# A minibinder for a YqiA/YcfP family hydrolase

This site asks a small helical protein to cover a chemically mixed surface, where methionine, proline and tyrosine side chains lie among charged groups and backbone atoms that need hydrogen-bond partners. The target is a YqiA/YcfP family alpha/beta fold hydrolase from Oceanospirillaceae, and the binder has 63 residues. Every structure and effect on binding described here is computed, not measured.

Target sequence: MKILYLHGLGSSGQSSTVQGLKAAGLEVVAPDYKPQHFTESLQQLAAQVEAEQPDILVGTSMGGYYALKLNERYGLNTLVVNACFDPATLLRHYLRTPAMDYVTNQPILFDQPMLDAFEAVKSSRNSRAQLRAIVGTRDDVINPDAQRQFFRQQGIEWHDVNWGHRVEDIPLLIQHIERVIQSPG

Starting binder: MLSIEELAKNFPKEEVEAIKNATPSEFRKIYREKGGELLEKDMEKLKLYIQLAKAYHPDTGMI

Predicted structure:
Amino acid sequence: MKILYLHGLGSSGQSSTVQGLKAAGLEVVAPDYKPQHFTESLQQLAAQVEAEQPDILVGTSMGGYYALKLNERYGLNTLVVNACFDPATLLRHYLRTPAMDYVTNQPILFDQPMLDAFEAVKSSRNSRAQLRAIVGTRDDVINPDAQRQFFRQQGIEWHDVNWGHRVEDIPLLIQHIERVIQSPG
Amino acid sequence: MLSIEELAKNFPKEEVEAIKNATPSEFRKIYREKGGELLEKDMEKLKLYIQLAKAYHPDTGMI
């Protein structure tokens, strides 16, 4: 089982989630990319999907957004966690406040053209692959009710987990990954 | 690579204590105001602030 892991804004493929999955013996490919740059990042990640042929996409926050976009194109098994499902709307406050890149210790600056570049997640799915979501019930970054409303509207099954905005339990994450792979269709 | 003490010297003691004692939600509110202010006034100090934020709130600054 090969996982393509998609990190969020200001993070990298060297996250604690990736380290935890690898320590559990899973094969994880976790590219570094710049989530704020939609066109370049989608092109880069699409090339990674084609090169790596992963069994599942796993994306957190803005990585969840990219996992949803890649699922639209490739129809792979997909698990998203605390997904930033509408970056154009959910990131508007970064027009006035810089985001923080904790890898480089640099600010990430947004402007309106960058936000406008993000494409909406399409409402229909045409894949036999499974798509599931984890909603952290204590998420204070991406409102849990907004996530549930989005997933309901899209017909995406979600599970509430007692987490904040981050993965807090690697064994539980692995259980969800296994359910997605074992329940195609 | 600066220590927490070295980073903290660049900011008023009251501000550092507020960051240190903040919950993740409180820190995000503090950062919304302070980050924007530093972006306008002092980019080098903003970079130090991000390092200080990472030291106290390593899990709350990412999306």
């Amino acid at each position: 089982m090969k996982i393509l892991y998609l990190h969020g804004l200001g993070s990298s493929g060297q996250s604690s989630t990736v380290q935890g999955l690898k320590a559990a013996g899973l094969e994880v490919v976790a590219p570094d990319y710049k989530p704020q740059h939609f066109t370049e990042s989608l092109q880069q990640l699409a090339a990674q999907v084609e090169a790596e042929q992963p069994d599942i996409l796993v994306g957190t926050s803005m990585g969840g957004y990219y996992a949803l976009k890649l699922n639209e194109r490739y129809g792979l098994n997909t698990l998203v966690v605390n997904a930033c499902f509408d970056p154009a709307t959910l990131l508007r406050h970064y027009l006035r406040t810089p985001a923080m890149d904790y890898v480089t210790n640099q600010p990430i600056l947004f402007d309106q053209p960058m936000l406008d570049a993000f494409e909406a997640v399409k409402s229909s799915r045409n894949s036999r692959a499974q798509l599931r979501a984890i909603v952290g019930t204590r998420d204070d970054v991406i409102n849990p009710d907004a996530q549930r409303q989005f997933f309901r509207q899209q017909g995406i099954e979600w599970h509430d987990v007692n987490w904040g905005h981050r993965v807090e339990d690697i064994p539980l994450l692995i259980q969800h990954i296994e359910r997605v792979i074992q329940s195609p269709g | 690579m600066l220590s927490i003490e070295e980073l903290a010297k660049n900011f008023p003691k009251e501000e550092v204590e507020a960051i240190k004692n903040a919950t993740p939600s409180e820190f995000r509110k503090i950062y919304r105001e302070k980050g924007g202010e530093l972006l306008e006034k002092d980019m080098e100090k903003l970079k130090l602030y991000i390092q200080l934020a990472k030291a106290y709130h390593p899990d709350t600054g990412m999306i």

Binder helices 3 and 4 lie along target residues 93–109, while the C-terminal tail reaches toward target L9, S61 and R166. Mutations are always in the binder, and each trial starts from the running best.

## The C-terminal tail

The first trial is M62→Q, at a methionine that rests against target G10, S11 and Y102. In the modelled complex, the variant binds about as favorably as the running best, and it is not kept. The glutamine only grazes target L9, S11 and H165, which suggests that the methionine's packing is dispensable.

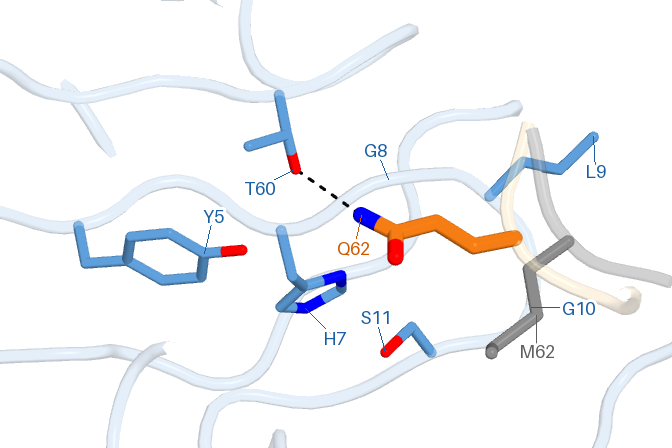
M62→Q beside target G8, L9, G10 and S11, with the old side chain gray, the new one orange and target residues blue. Only one of the repeated predictions is pictured each time, with dashes for its possible hydrogen bonds; the discussion ignores those that don't recur across predictions.

G61→L replaces a glycine that just brushes target M100 and Y102. The result is predicted to be a looser binder and is dropped. Leucine packs on target Y102 and makes a backbone hydrogen bond to it, but binder F27, K47 and I50 each lose a contact. The extra bulk may shift the helices.

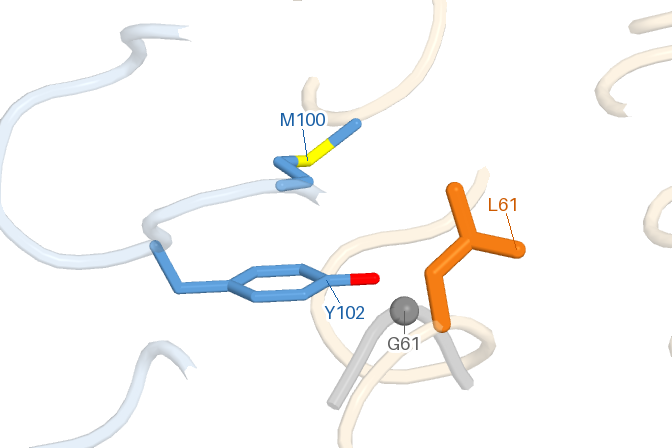
G61→L with target M100 and Y102.

## Helix 3 and outlying positions

G36→A changes a helix 3 glycine in faint contact with target R96, T97 and P98. Against the running best, the variant ranks higher for predicted binding and takes its place. Its contacts are just as faint, so they do not explain the gain. Alanine favors helices more than glycine does and may steady this one.

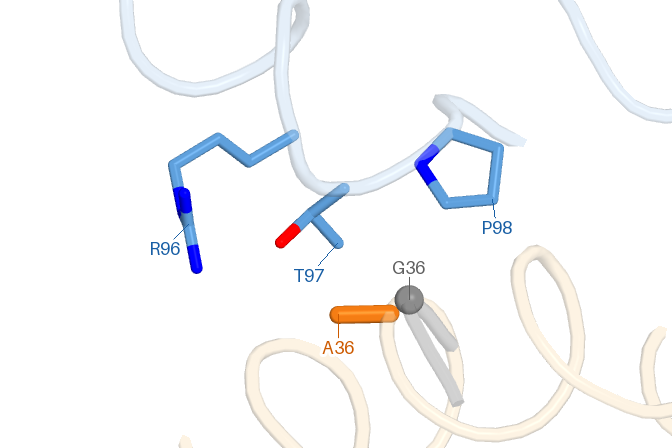
G36→A with target R96, T97 and P98.

N10→H/A55→E alters positions in helices 1 and 4 that have no consistent contact with the target. The variant is computed to bind more favorably, and both mutations are carried forward. Neither new residue engages the target, and firmer packing of binder M62 on target G10 does little to explain the result.

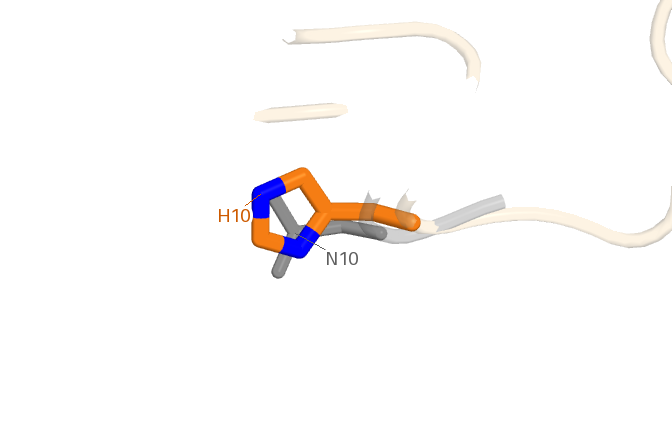
N10→H, with no target residue near enough to draw.

L39→K/M62→Q pairs the tail mutation with a change to a helix 3 leucine that lies on target P98 and L109. The predicted binder is tighter and becomes the running best. K39 still packs on target P98 and adds a hydrogen bond to the backbone of L95. Q62 now hydrogen-bonds to target S11 and T60, and through its backbone to H165. Binder E33 also gains a salt bridge to target R96, and binder T60 a hydrogen bond to target Y102. These polar contacts plausibly help. M62→Q alone was neutral in an earlier background and lysine is untested alone, so neither can take sole credit.

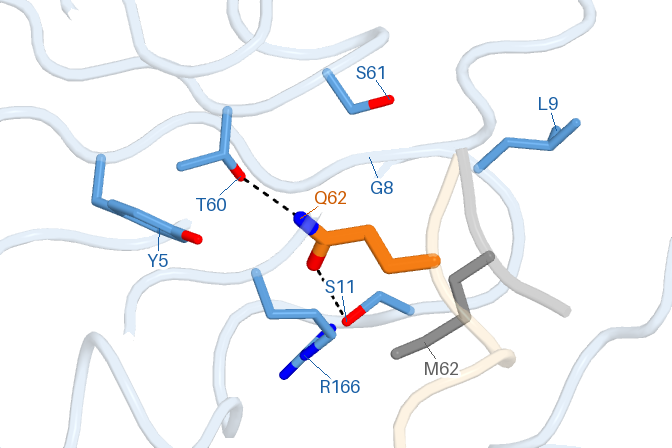
M62→Q with target G8, S11, T60 and S61.

## The target-facing side of helix 3

In R32→Y/A36→G, the arginine packs on target H93 and makes a backbone hydrogen bond to T97, while the alanine now sits against R96 and T97. The pair ranks far lower for predicted binding and is discarded. Y32 keeps the arginine's contacts and adds others with target R96, but G36 hardly reaches the surface, and binder A53 and T60 lose contact with target Y102. This trial alone cannot divide the cost between the mutations.

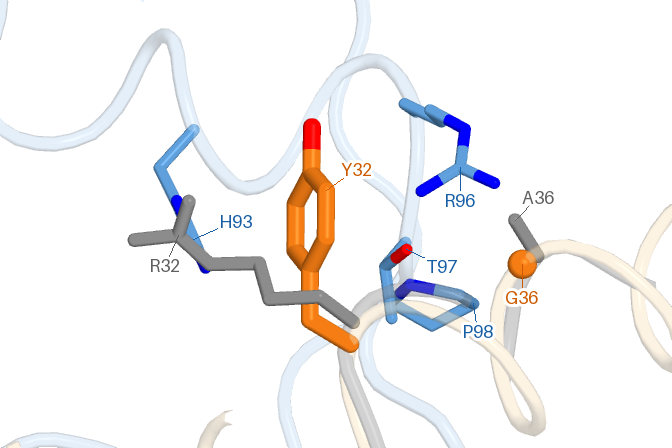
R32→Y/A36→G with target H93, R96, T97 and P98.

A36→G by itself removes the methyl group that meets target R96 and T97. The modelled variant binds less favorably, so alanine stays. Packing here fades, and the salt bridge from binder E33 to target R96 disappears, consistent with alanine holding the helix in position. The loss is smaller than in the preceding trial, implying that tyrosine adds a cost there.

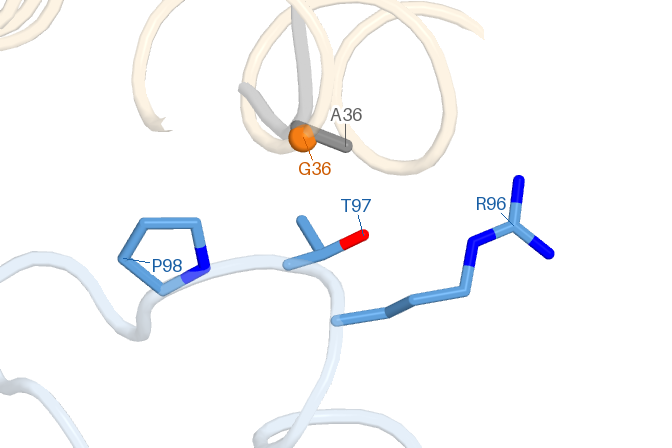
A36→G with target R96, T97 and P98.

R28→E/K47→H changes an arginine that forms a salt bridge with target D140 and packs on V141, along with a helix 4 lysine lying against target Q106. The binder is expected to be much looser and is not adopted. H47 hydrogen-bonds to target Q106, but E28 loses both of the arginine's contacts. Placing a negative charge near an aspartate is the likely problem, although it is not tested separately.

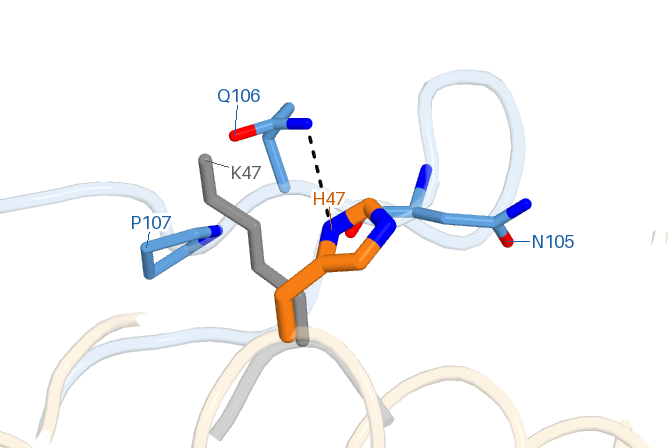
K47→H with target N105, Q106 and P107.

## Across helices 3 and 4

I50→P/Q51→N acts on the middle of helix 4. The isoleucine contacts target M100, Y102, N105, Q106 and P107, and the glutamine lies on N105. The variant ranks far below the running best for predicted binding and is rejected. The model cannot place it reliably, so its contacts are unknown. Proline lacks the backbone NH that a helix needs, making it the likelier cause.

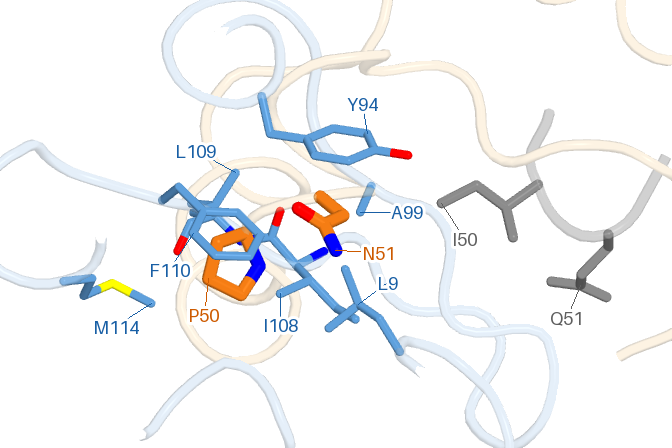
I50→P/Q51→N laid onto the earlier design's pose, with target residues including A99, I108 and L109.

R32→H returns to the arginine against target H93 and T97. Computed binding is about as favorable as before, and the running best stands. Histidine preserves both contacts and adds a hydrogen bond to target T97. Arginine's charge seems unnecessary here, though the tyrosine result cautions against a larger ring.

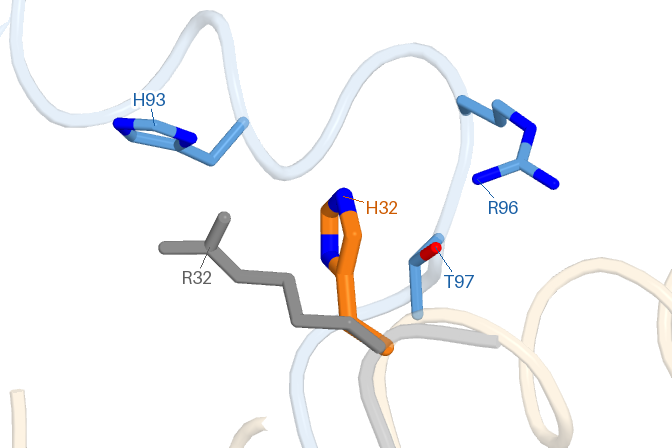
R32→H with target H93, R96 and T97.

F27→L/Q51→A shrinks a helix 3 phenylalanine that packs on target M100 and the glutamine beside target N105. The predicted binder is looser, and the pair is dropped. A51 still touches target N105, whereas L27 has no lasting contact, and binder I50 and A53 slip off target Y102. Losing the ring against methionine may account for this, but the mutations are not separated.

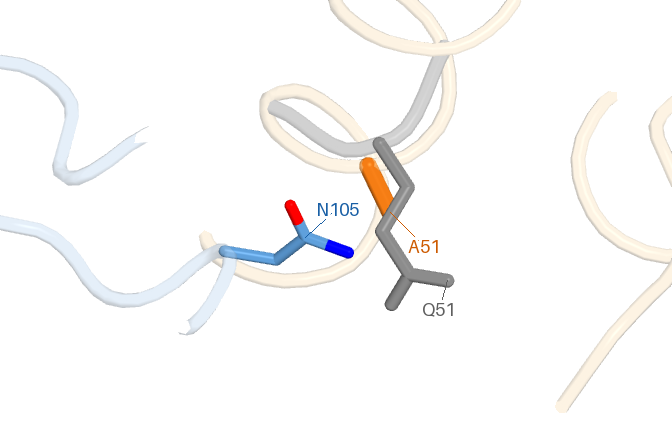
Q51→A with target N105.

## The tail and helix 4

I63→L changes the terminal residue, which packs on target L9, Y94 and V141 and forms backbone hydrogen bonds with target L9, S61 and M62. It ranks about level for predicted binding, so isoleucine remains. Leucine retains those bonds and trades packing on target L9 for L91 and I142. This nonpolar pocket apparently accepts either shape.

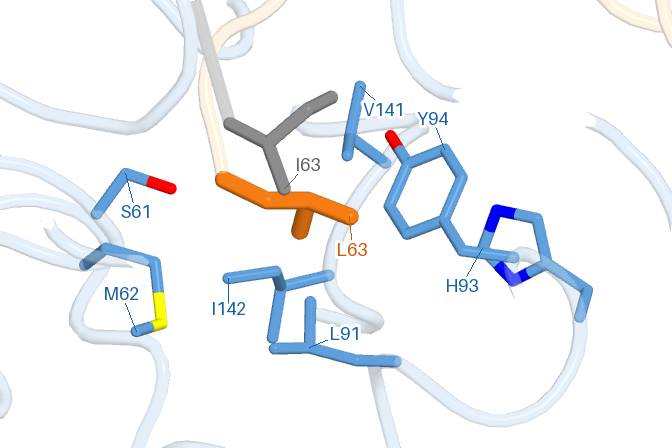
I63→L with target L91, Y94, V141 and I142.

Q51→K lengthens the side chain resting on target N105 and gives it a charge. In the model it binds about as favorably, and it is not retained. Lysine makes the same contact, as alanine did, suggesting that this contact asks little of the side chain.

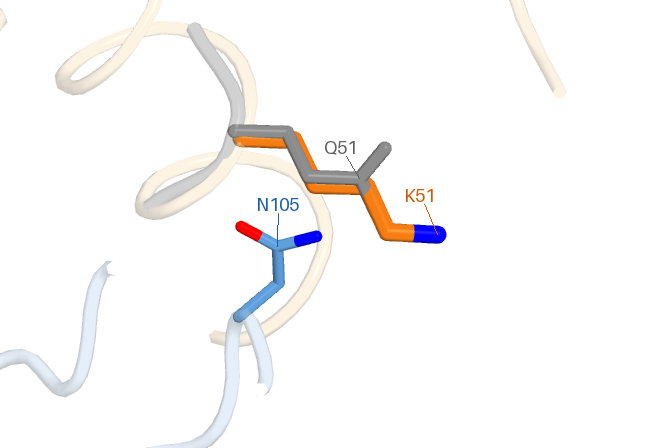
Q51→K with target N105.

K47→L/Q62→N changes the lysine against target Q106 and the glutamine bonded to target S11, T60 and H165. The result is a much looser predicted binder and is set aside. L47 packs on target Q106 and P107, but N62 loses all three hydrogen bonds. Asparagine, one carbon shorter, may have neither glutamine's reach nor methionine's packing, although leucine could also contribute.

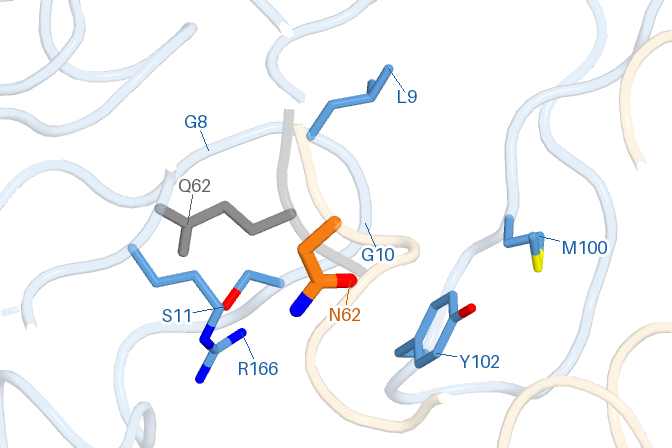
Q62→N with target G8, L9, G10 and S11.

I50→M/I63→H replaces both the isoleucine spanning target M100, Y102 and N105–P107 and the one in the pocket by target L9, Y94 and V141. The variant ranks far lower for predicted binding and is not kept. M50 reaches target P98 but leaves Y102, N105 and Q106. H63 adds hydrogen bonds to target Y94 and the L90 backbone while losing L9. Either thinner helix packing or a polar ring in a greasy pocket could be responsible.

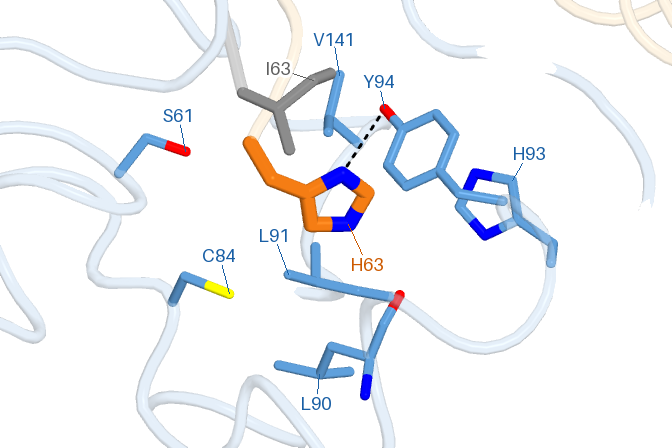
I63→H with target L90, L91, Y94 and V141.

A53→E replaces a helix 4 alanine that packs on target Y102. The modelled variant binds far less favorably, and alanine is retained. Glutamate makes only glancing contact, and binder I50 and H57 also lose their hold on target Y102. A larger, charged side chain probably cannot fit this close to the ring.

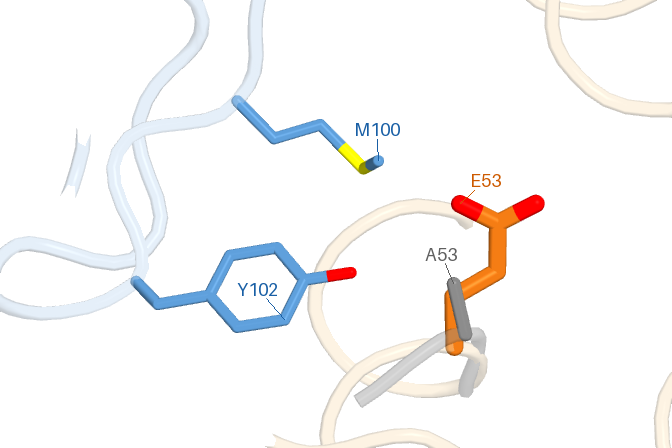
A53→E with target M100 and Y102.

## The whole interface

The best design overall carries N10→H/G36→A/L39→K/A55→E/M62→Q. Its predicted binding is far better than that of the start, and its interface is modelled with confidence.

Final binder: MLSIEELAKHFPKEEVEAIKNATPSEFRKIYREKGAELKEKDMEKLKLYIQLAKEYHPDTGQI

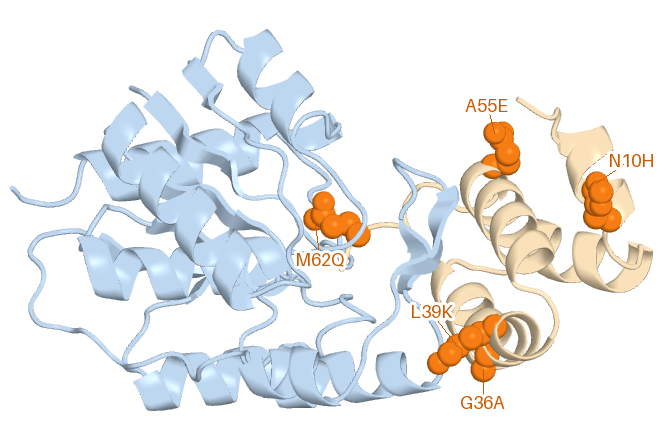
The final complex, with the target pale blue, the binder pale orange and side chains that differ from the start as orange spheres.

The predictions favor close, largely nonpolar packing around target M100 and Y102, supplied by binder F27, I50 and a small A53. They favor alanine over glycine at binder 36, and isoleucine or leucine at 63. The accompanying polar contacts run from binder R28 to target D140, E33 to R96, K39 to the L95 backbone, and Q62 to S11 and T60. Binder 51 accepts glutamine or lysine, and 32 accepts arginine or histidine.

Single mutations argue against glycine at binder 36, leucine at 61 and glutamate at 53. With less certainty, paired mutations argue against an acid at 28, proline or methionine at 50, leucine at 27, tyrosine at 32, asparagine at 62 and histidine at 63. New local contacts are a poor guide when they come at the expense of the binder's hold on target Y102.